The target is a DUF222 domain-containing protein from Micrococcaceae.

Target sequence: MDIEKLWDRLEPETRQWLLDNPGCRILPRAVVAAITKATGAQLEQDRHGETVLSPSDCDFIRTAAHLQDAHSHKSP

Starting nanobody: QWQLVESGGGLVQAGGSLRLSCTASGFTISTYTMGWYRQTAGNEREWVAFIEDDGYTYYADSVEGRFTISRDNAKNTVYLQMNSLKPEDTAVYYCAAIELDDDLPRLIVYWGQGTPVTVSS

Structure prediction before any mutation:
């Protein structure tokens, strides 16, 4: 799935979860349900029934996490 | 009032084992994704393992094959069996429950207070 196209439609809590769990490429079912409910998108499952982030999804999330850290270090 | 209470942490030599427990009160875990996280000093909290309501499990690469998450819904408790412990497993371990809000498409994460684990070399 292309997480970048869905990103702005996710709830803040769901985005934050993805940013906080970068090593979890196989999404827990609660996370999949949160994405589906917020966006209406039907996420593809692999042959084992798992929703797996692609390498490009992981790269997007990693970049987004890096940008968030840079903003947080500026102290508002 | 919802609460998660971890126990079972302590000091153990490298190569040893510990079993952590996390008991919920104020809610039943039977429909929740349950998980363990850990945090070392000066670092962000990292996920370790999740277990779904039907028993399906996920593990971080760094612990797969050494750690086993399990649940006992009758005791409202989730466990983390940690074998072949290494000094780099030293951390405060936190239990978590993940809920999708009934009314809104958002995640709610409940945290325990943590139980410290020290693995000496």

All structures and outcomes here come from comparing computer predictions, and none is measured.

The first mutant changes binder tyrosine 58 to phenylalanine in CDR2 (numbering is sequential along each chain). By the model's reckoning, it is a far stronger binder than the starting design, our initial reference. Tyr58 rests against target Ile26, whereas Phe58 also reaches Cys24 and Pro28. Removing the hydroxyl probably lets the ring settle into this nonpolar patch. Nearby, binder Tyr56 loses a hydrogen bond to target Glu50 but gains contact with His48. This mutant becomes the reference.

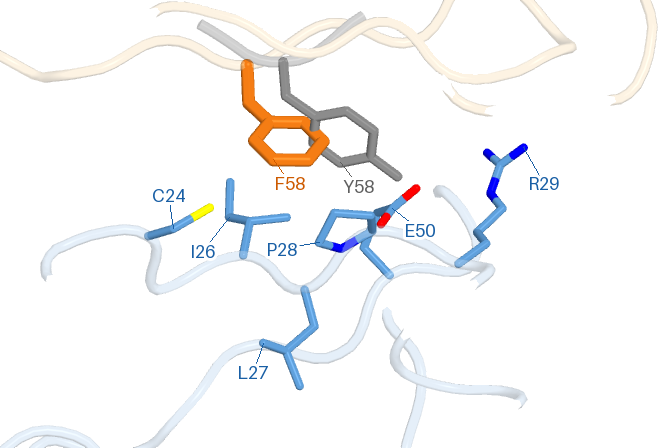
Tyrosine 58 (old side chain, gray) to phenylalanine (new, orange), with target Cys24, Ile26 and Pro28 in blue. Dashes in these pictures mark polar contacts in a single prediction; some don't hold up in repeat predictions, and the text doesn't count them.

Next comes glutamate 52 to aspartate, also in CDR2. Honestly, the prediction looks like a large step backward. Glu52 lies against target Arg29 and hydrogen-bonds to its backbone, despite sitting near the target's negatively charged Glu50. Aspartate is one carbon shorter and may not reach that backbone, though the model cannot place this mutant reliably.

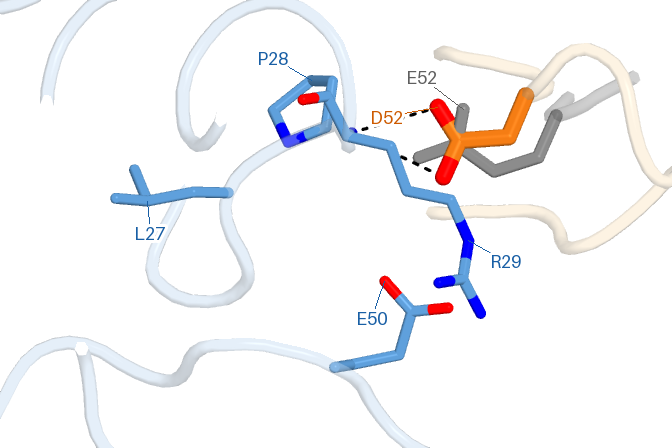
Glutamate 52 to aspartate, beside target Arg29 and Glu50.

Two CDR3 mutations come together: arginine 106 to lysine and valine 109 to tryptophan. Should both be adopted, the target is expected to be held far more weakly. Arg106 touches target Glu13, while Lys106 finds no lasting partner. Trp109 presses against target Trp17, which valine only grazes, and binder Trp47 loses contact with target Asn21. The bulky ring may disturb the fit, but this mutant cannot separate the two effects.

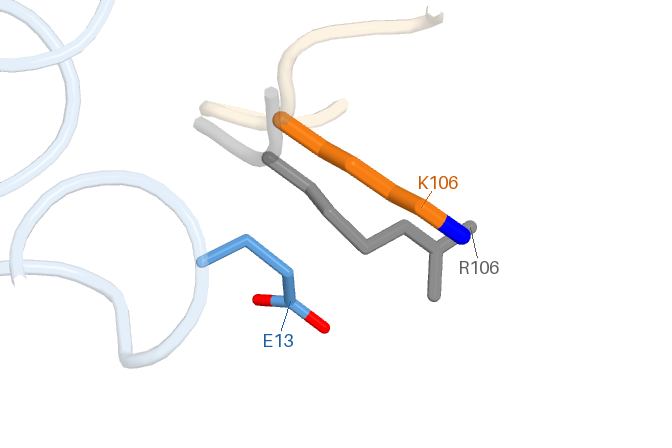
Arginine 106 to lysine, with target Glu13.

Back in CDR2, a mutant changes aspartate 53 to glutamine. All told, it is predicted to bind about as well as the reference. Asp53 forms a salt bridge with target Arg29, and neutral Gln53 makes no consistent contact. The bridge seems dispensable, perhaps because binder Asp54 also pairs with that arginine. The reference keeps Asp53.

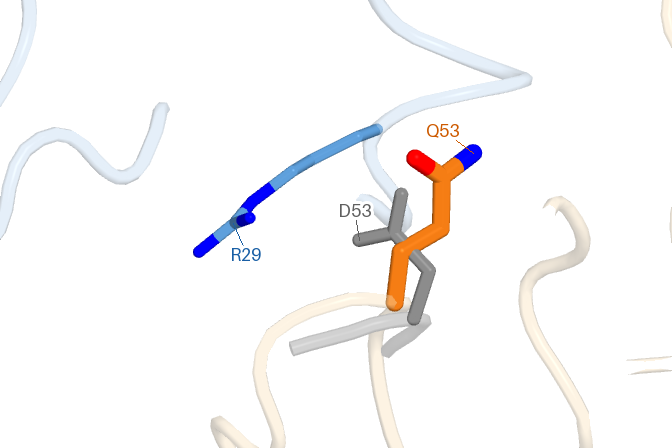
Aspartate 53 to glutamine, with target Arg29.

In CDR3, consider leucine 107 to lysine. Versus the reference, this mutant is predicted to be much the weaker binder. Leu107 nestles among target Thr14, Trp17, Ala30, Val31 and Ala34, a largely nonpolar surface formed by helices. No trustworthy arrangement emerges for lysine, but burying a charge there would plausibly be costly.

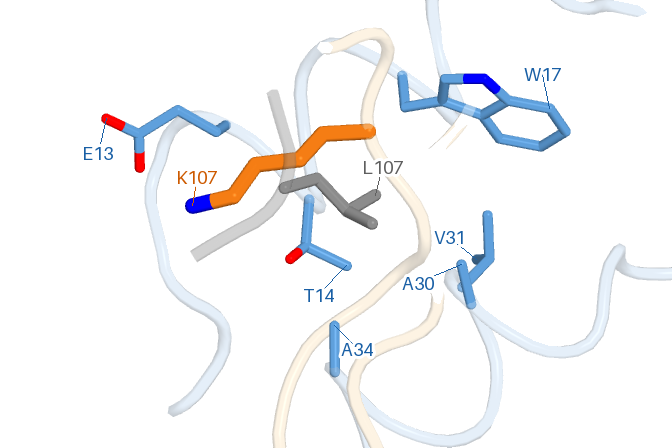
Leucine 107 to lysine, overlaid on the reference pose among target Trp17, Ala30, Val31 and Ala34.

Another mutant changes tyrosine 56 to serine in CDR2. As the model reckons it, binding is far weaker. The tyrosine lies against His48 and Glu50 in a target loop. Serine is probably too small to replace that surface, although its own contacts are uncertain because the complex is not confidently modelled.

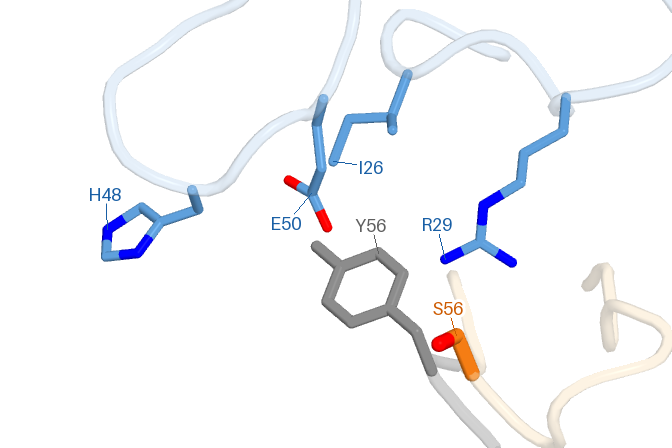
Tyrosine 56 to serine, near target His48 and Glu50.

Glutamate 52 to aspartate is now paired with proline 105 to threonine in CDR3. Frankly, the modelled result looks like a major setback. In the reference, Glu52 holds the backbone of target Arg29, and Pro105 touches target Glu11, Lys37 and Ala38. Neither replacement can be located with confidence. Since Asp52 alone already does badly, we learn little about threonine.

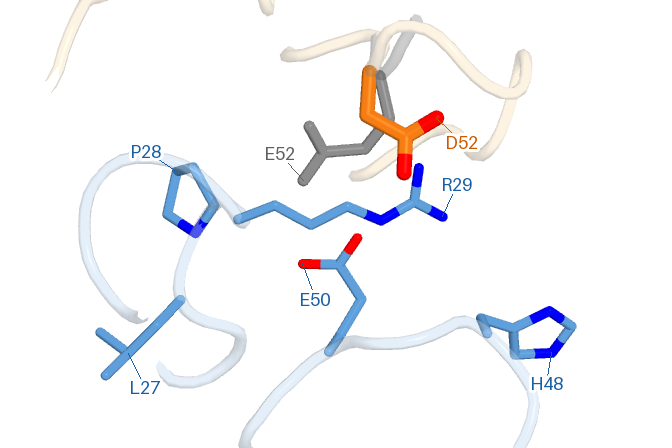
Glutamate 52 to aspartate, overlaid on the reference pose near target Arg29, His48 and Glu50.

Two CDR2 rings change at once, tyrosine 56 to histidine and phenylalanine 58 to leucine. If these are adopted, the predicted hold on the target loosens greatly. His56 hydrogen-bonds to target Glu50 but lacks tyrosine's packing against His48 and Glu50. Leu58 keeps target Ile26 and Pro28 but loses Cys24. Both replacements are smaller, so reduced packing is a likely cause, with neither singled out.

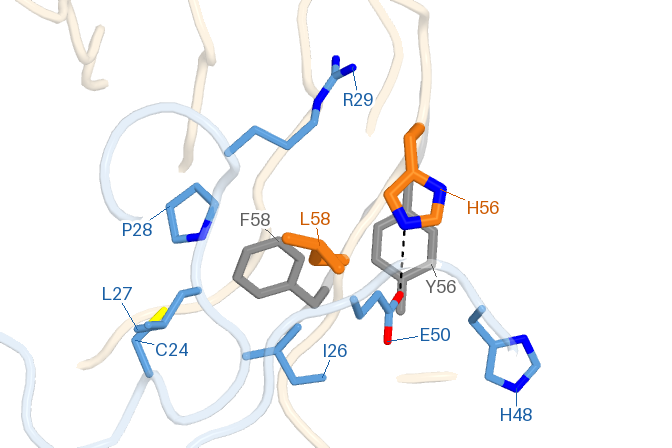
Tyrosine 56 to histidine and phenylalanine 58 to leucine, with target Cys24, Ile26, Pro28, His48 and Glu50.

The next mutation reverses a charge, glutamate 52 to arginine. All told, the computed binding is far weaker. A positive residue might seem suited to target Glu50, yet the model finds no dependable binding geometry. Arginine may be too large to fit where Glu52 bonds to the backbone of target Arg29.

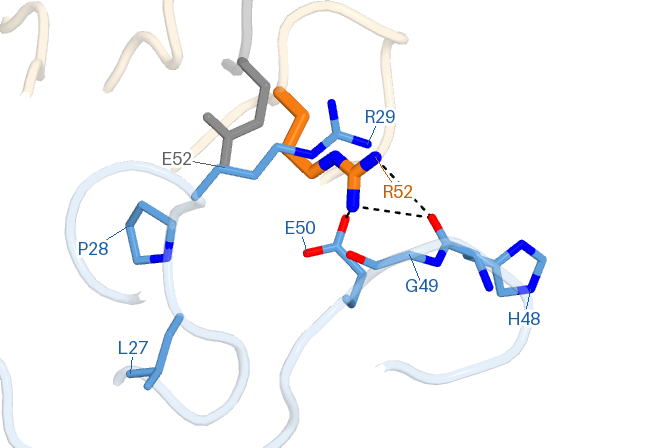
Glutamate 52 to arginine, near target Arg29, His48 and Glu50.

In CDR3, a mutant changes glutamate 99 to leucine. Against the reference, the model makes it the stronger binder. Glu99 has no stable target contact, and Leu99 only brushes target Ala30. Elsewhere, binder Tyr37 gains a hydrogen bond to target Trp17, while some packing disappears, including that of binder Ile98 on the same tryptophan. Removing a charge near a nonpolar surface may help, but the contacts do not clearly explain the gain. This becomes the reference, carrying Phe58 and Leu99.

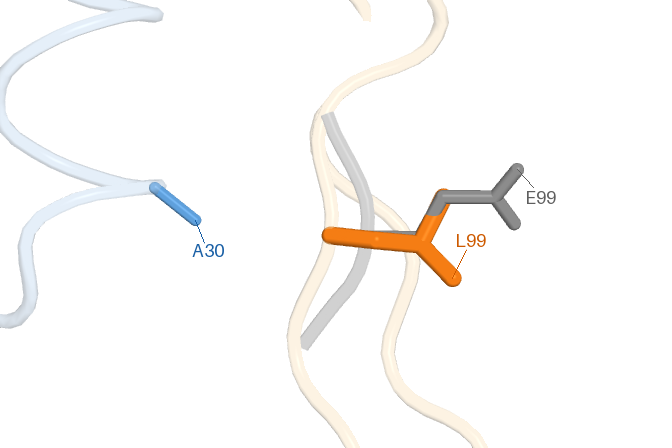
Glutamate 99 to leucine, with target Ala30.

Glutamate 52 to aspartate is tried on this new background. By the model's estimate, it binds far more weakly than the reference. Glu52 still bonds to the backbone of target Arg29, and the aspartate mutant again has no reliable placement, consistent with a need for reach.

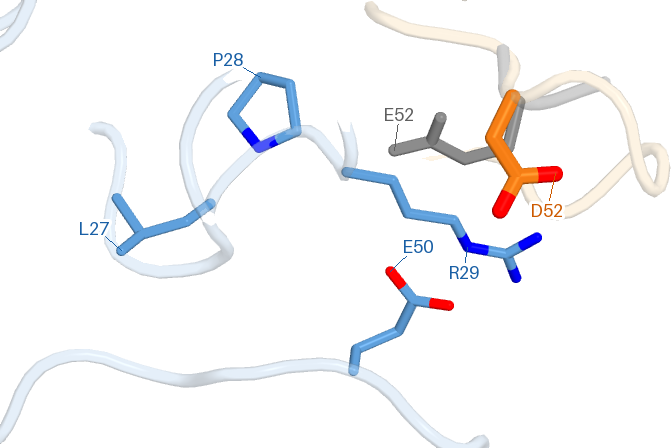
Glutamate 52 to aspartate, overlaid on the reference pose beside target Leu27, Pro28, Arg29 and Glu50.

Arginine 106 to lysine now appears alone. Honestly, the prediction looks like a wash. Both residues touch target Glu13, and lysine adds a salt bridge without evident benefit, so Arg106 stays. This points to Trp109 as the likelier problem in the earlier pair, although the background differs at binder position 99.

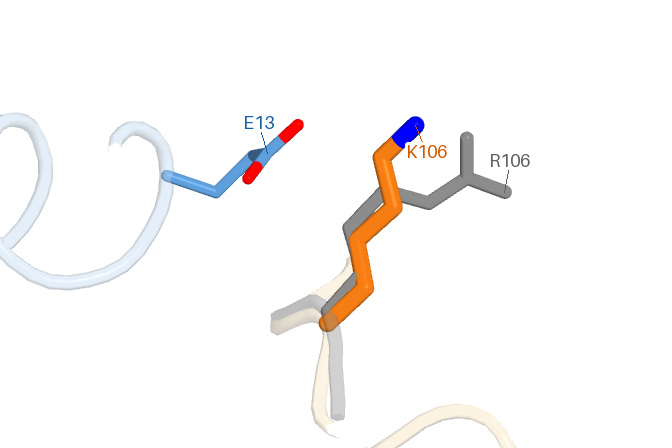
Arginine 106 to lysine, beside target Glu13.

Another CDR2 pair is phenylalanine 50 to histidine and phenylalanine 58 to tryptophan. Should they be adopted, the model expects a much weaker grip. Binder Phe50 touches target Trp17, Cys24 and Pro28; histidine gives up the first two and meets Ile26 and Glu50. Trp58 keeps target Ile26 but loses Cys24 and Pro28. Both new residues hydrogen-bond to target Glu50, while binder Tyr37 loses its bonds to target Trp17 and Asn21. The new polar contacts apparently cannot repay these losses.

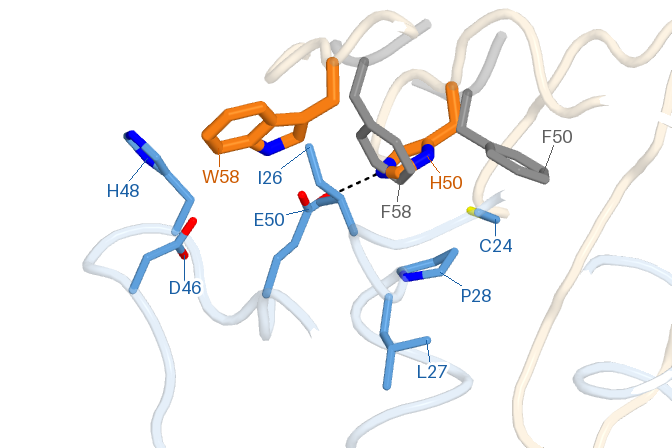
Phenylalanine 50 to histidine and phenylalanine 58 to tryptophan, with target Cys24, Ile26, Pro28 and Glu50.

Now take phenylalanine 58 to threonine. Altogether, this mutant is predicted to bind much more weakly. Of target Cys24, Ile26 and Pro28, threonine retains only Ile26, and binder Trp47 loses its hydrogen bond to the backbone of target Pro22. A small polar side chain seems unable to cover the patch.

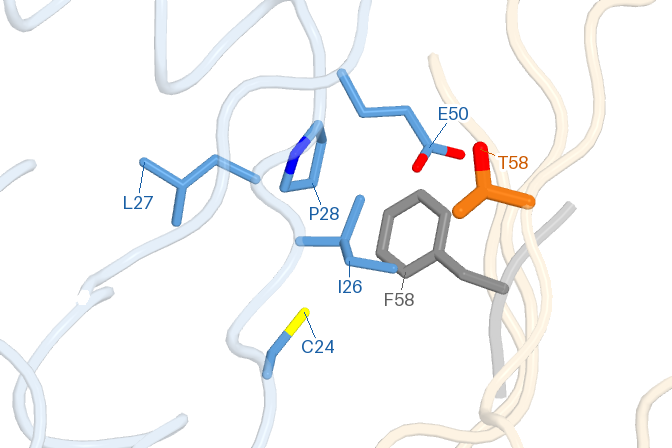
Phenylalanine 58 to threonine, with target Cys24, Ile26 and Pro28.

Changing phenylalanine 58 to tyrosine restores the starting residue. Versus the reference, it is computed to be by far the weaker binder. Its contact again shrinks to target Ile26. Binder Tyr56 regains its hydrogen bond to target Glu50, but binder Tyr37 and Trp47 lose theirs to target Trp17 and Pro22, respectively. Tyrosine is large enough, so its hydroxyl is the likely obstacle.

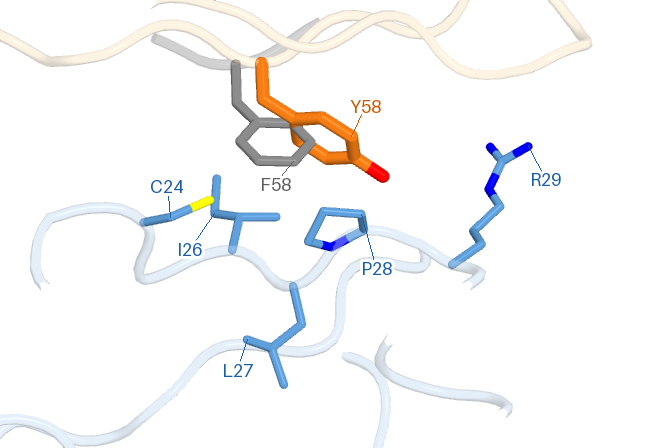
Phenylalanine 58 to tyrosine, beside target Cys24, Ile26 and Pro28.

Glutamate 52 to glutamine is combined with leucine 99 to isoleucine. By the model's reckoning, this mutant is a stronger binder than the reference. Gln52 keeps the hydrogen bond to the backbone of target Arg29, adds one to the backbone of Leu27, and bonds to Glu50 where like charges previously met. Ile99, like leucine, only skims target Ala30. Target Pro28 loses contact with binder Phe50 and Phe58 but gains binder Ile98, and binder Thr33 bonds to the backbone of target Arg29. A neutral amide of glutamate's length plausibly explains the gain, though neither mutation is tested alone. Both are kept.

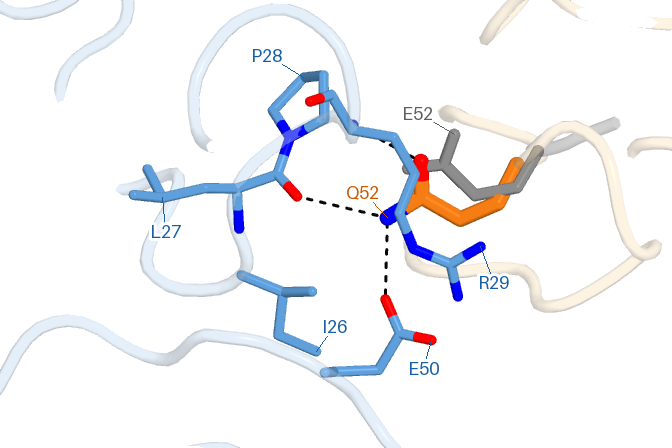
Glutamate 52 to glutamine, with target Leu27, Arg29 and Glu50.

The best design overall carries Gln52, Phe58 and Ile99, and is predicted to bind far better than the start, with a confidently modelled interface.

Final sequence: QWQLVESGGGLVQAGGSLRLSCTASGFTISTYTMGWYRQTAGNEREWVAFIQDDGYTFYADSVEGRFTISRDNAKNTVYLQMNSLKPEDTAVYYCAAIILDDDLPRLIVYWGQGTPVTVSS

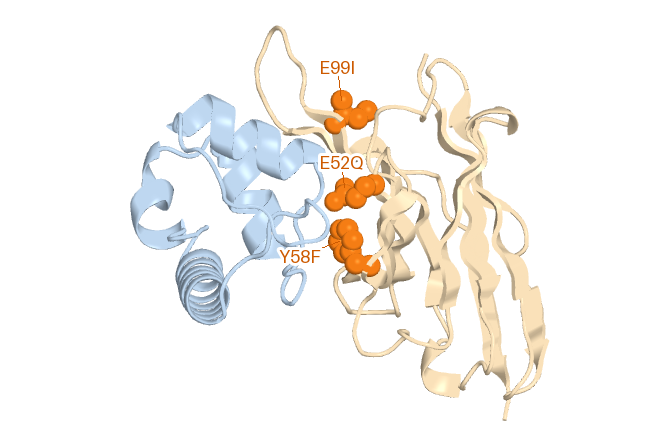
The whole final complex, with the target pale blue, the binder pale orange and side chains that differ from the start as orange spheres.

For this target, the predictions favor nonpolar packing supported by well-placed hydrogen bonds. In the binder's CDR2, they prefer phenylalanine at 58 against target Cys24 and Ile26, and tyrosine at 56 against target His48 and Glu50. Position 52 appears to need glutamate's length to reach the target backbone, with glutamine the likely best choice. In CDR3, they favor leucine at 107 against the target's helices and a hydrophobic residue at 99. Binder Phe50 and framework Tyr37 and Trp47 line the target between Trp17 and Cys24, though none is varied alone. Binder position 53 tolerates glutamine, and 106 tolerates lysine.

The predictions argue against aspartate or arginine at 52, serine at 56, tyrosine or threonine at 58, lysine at 107 and probably tryptophan at 109. They also discourage giving up aromatic packing in exchange for a hydrogen bond to target Glu50.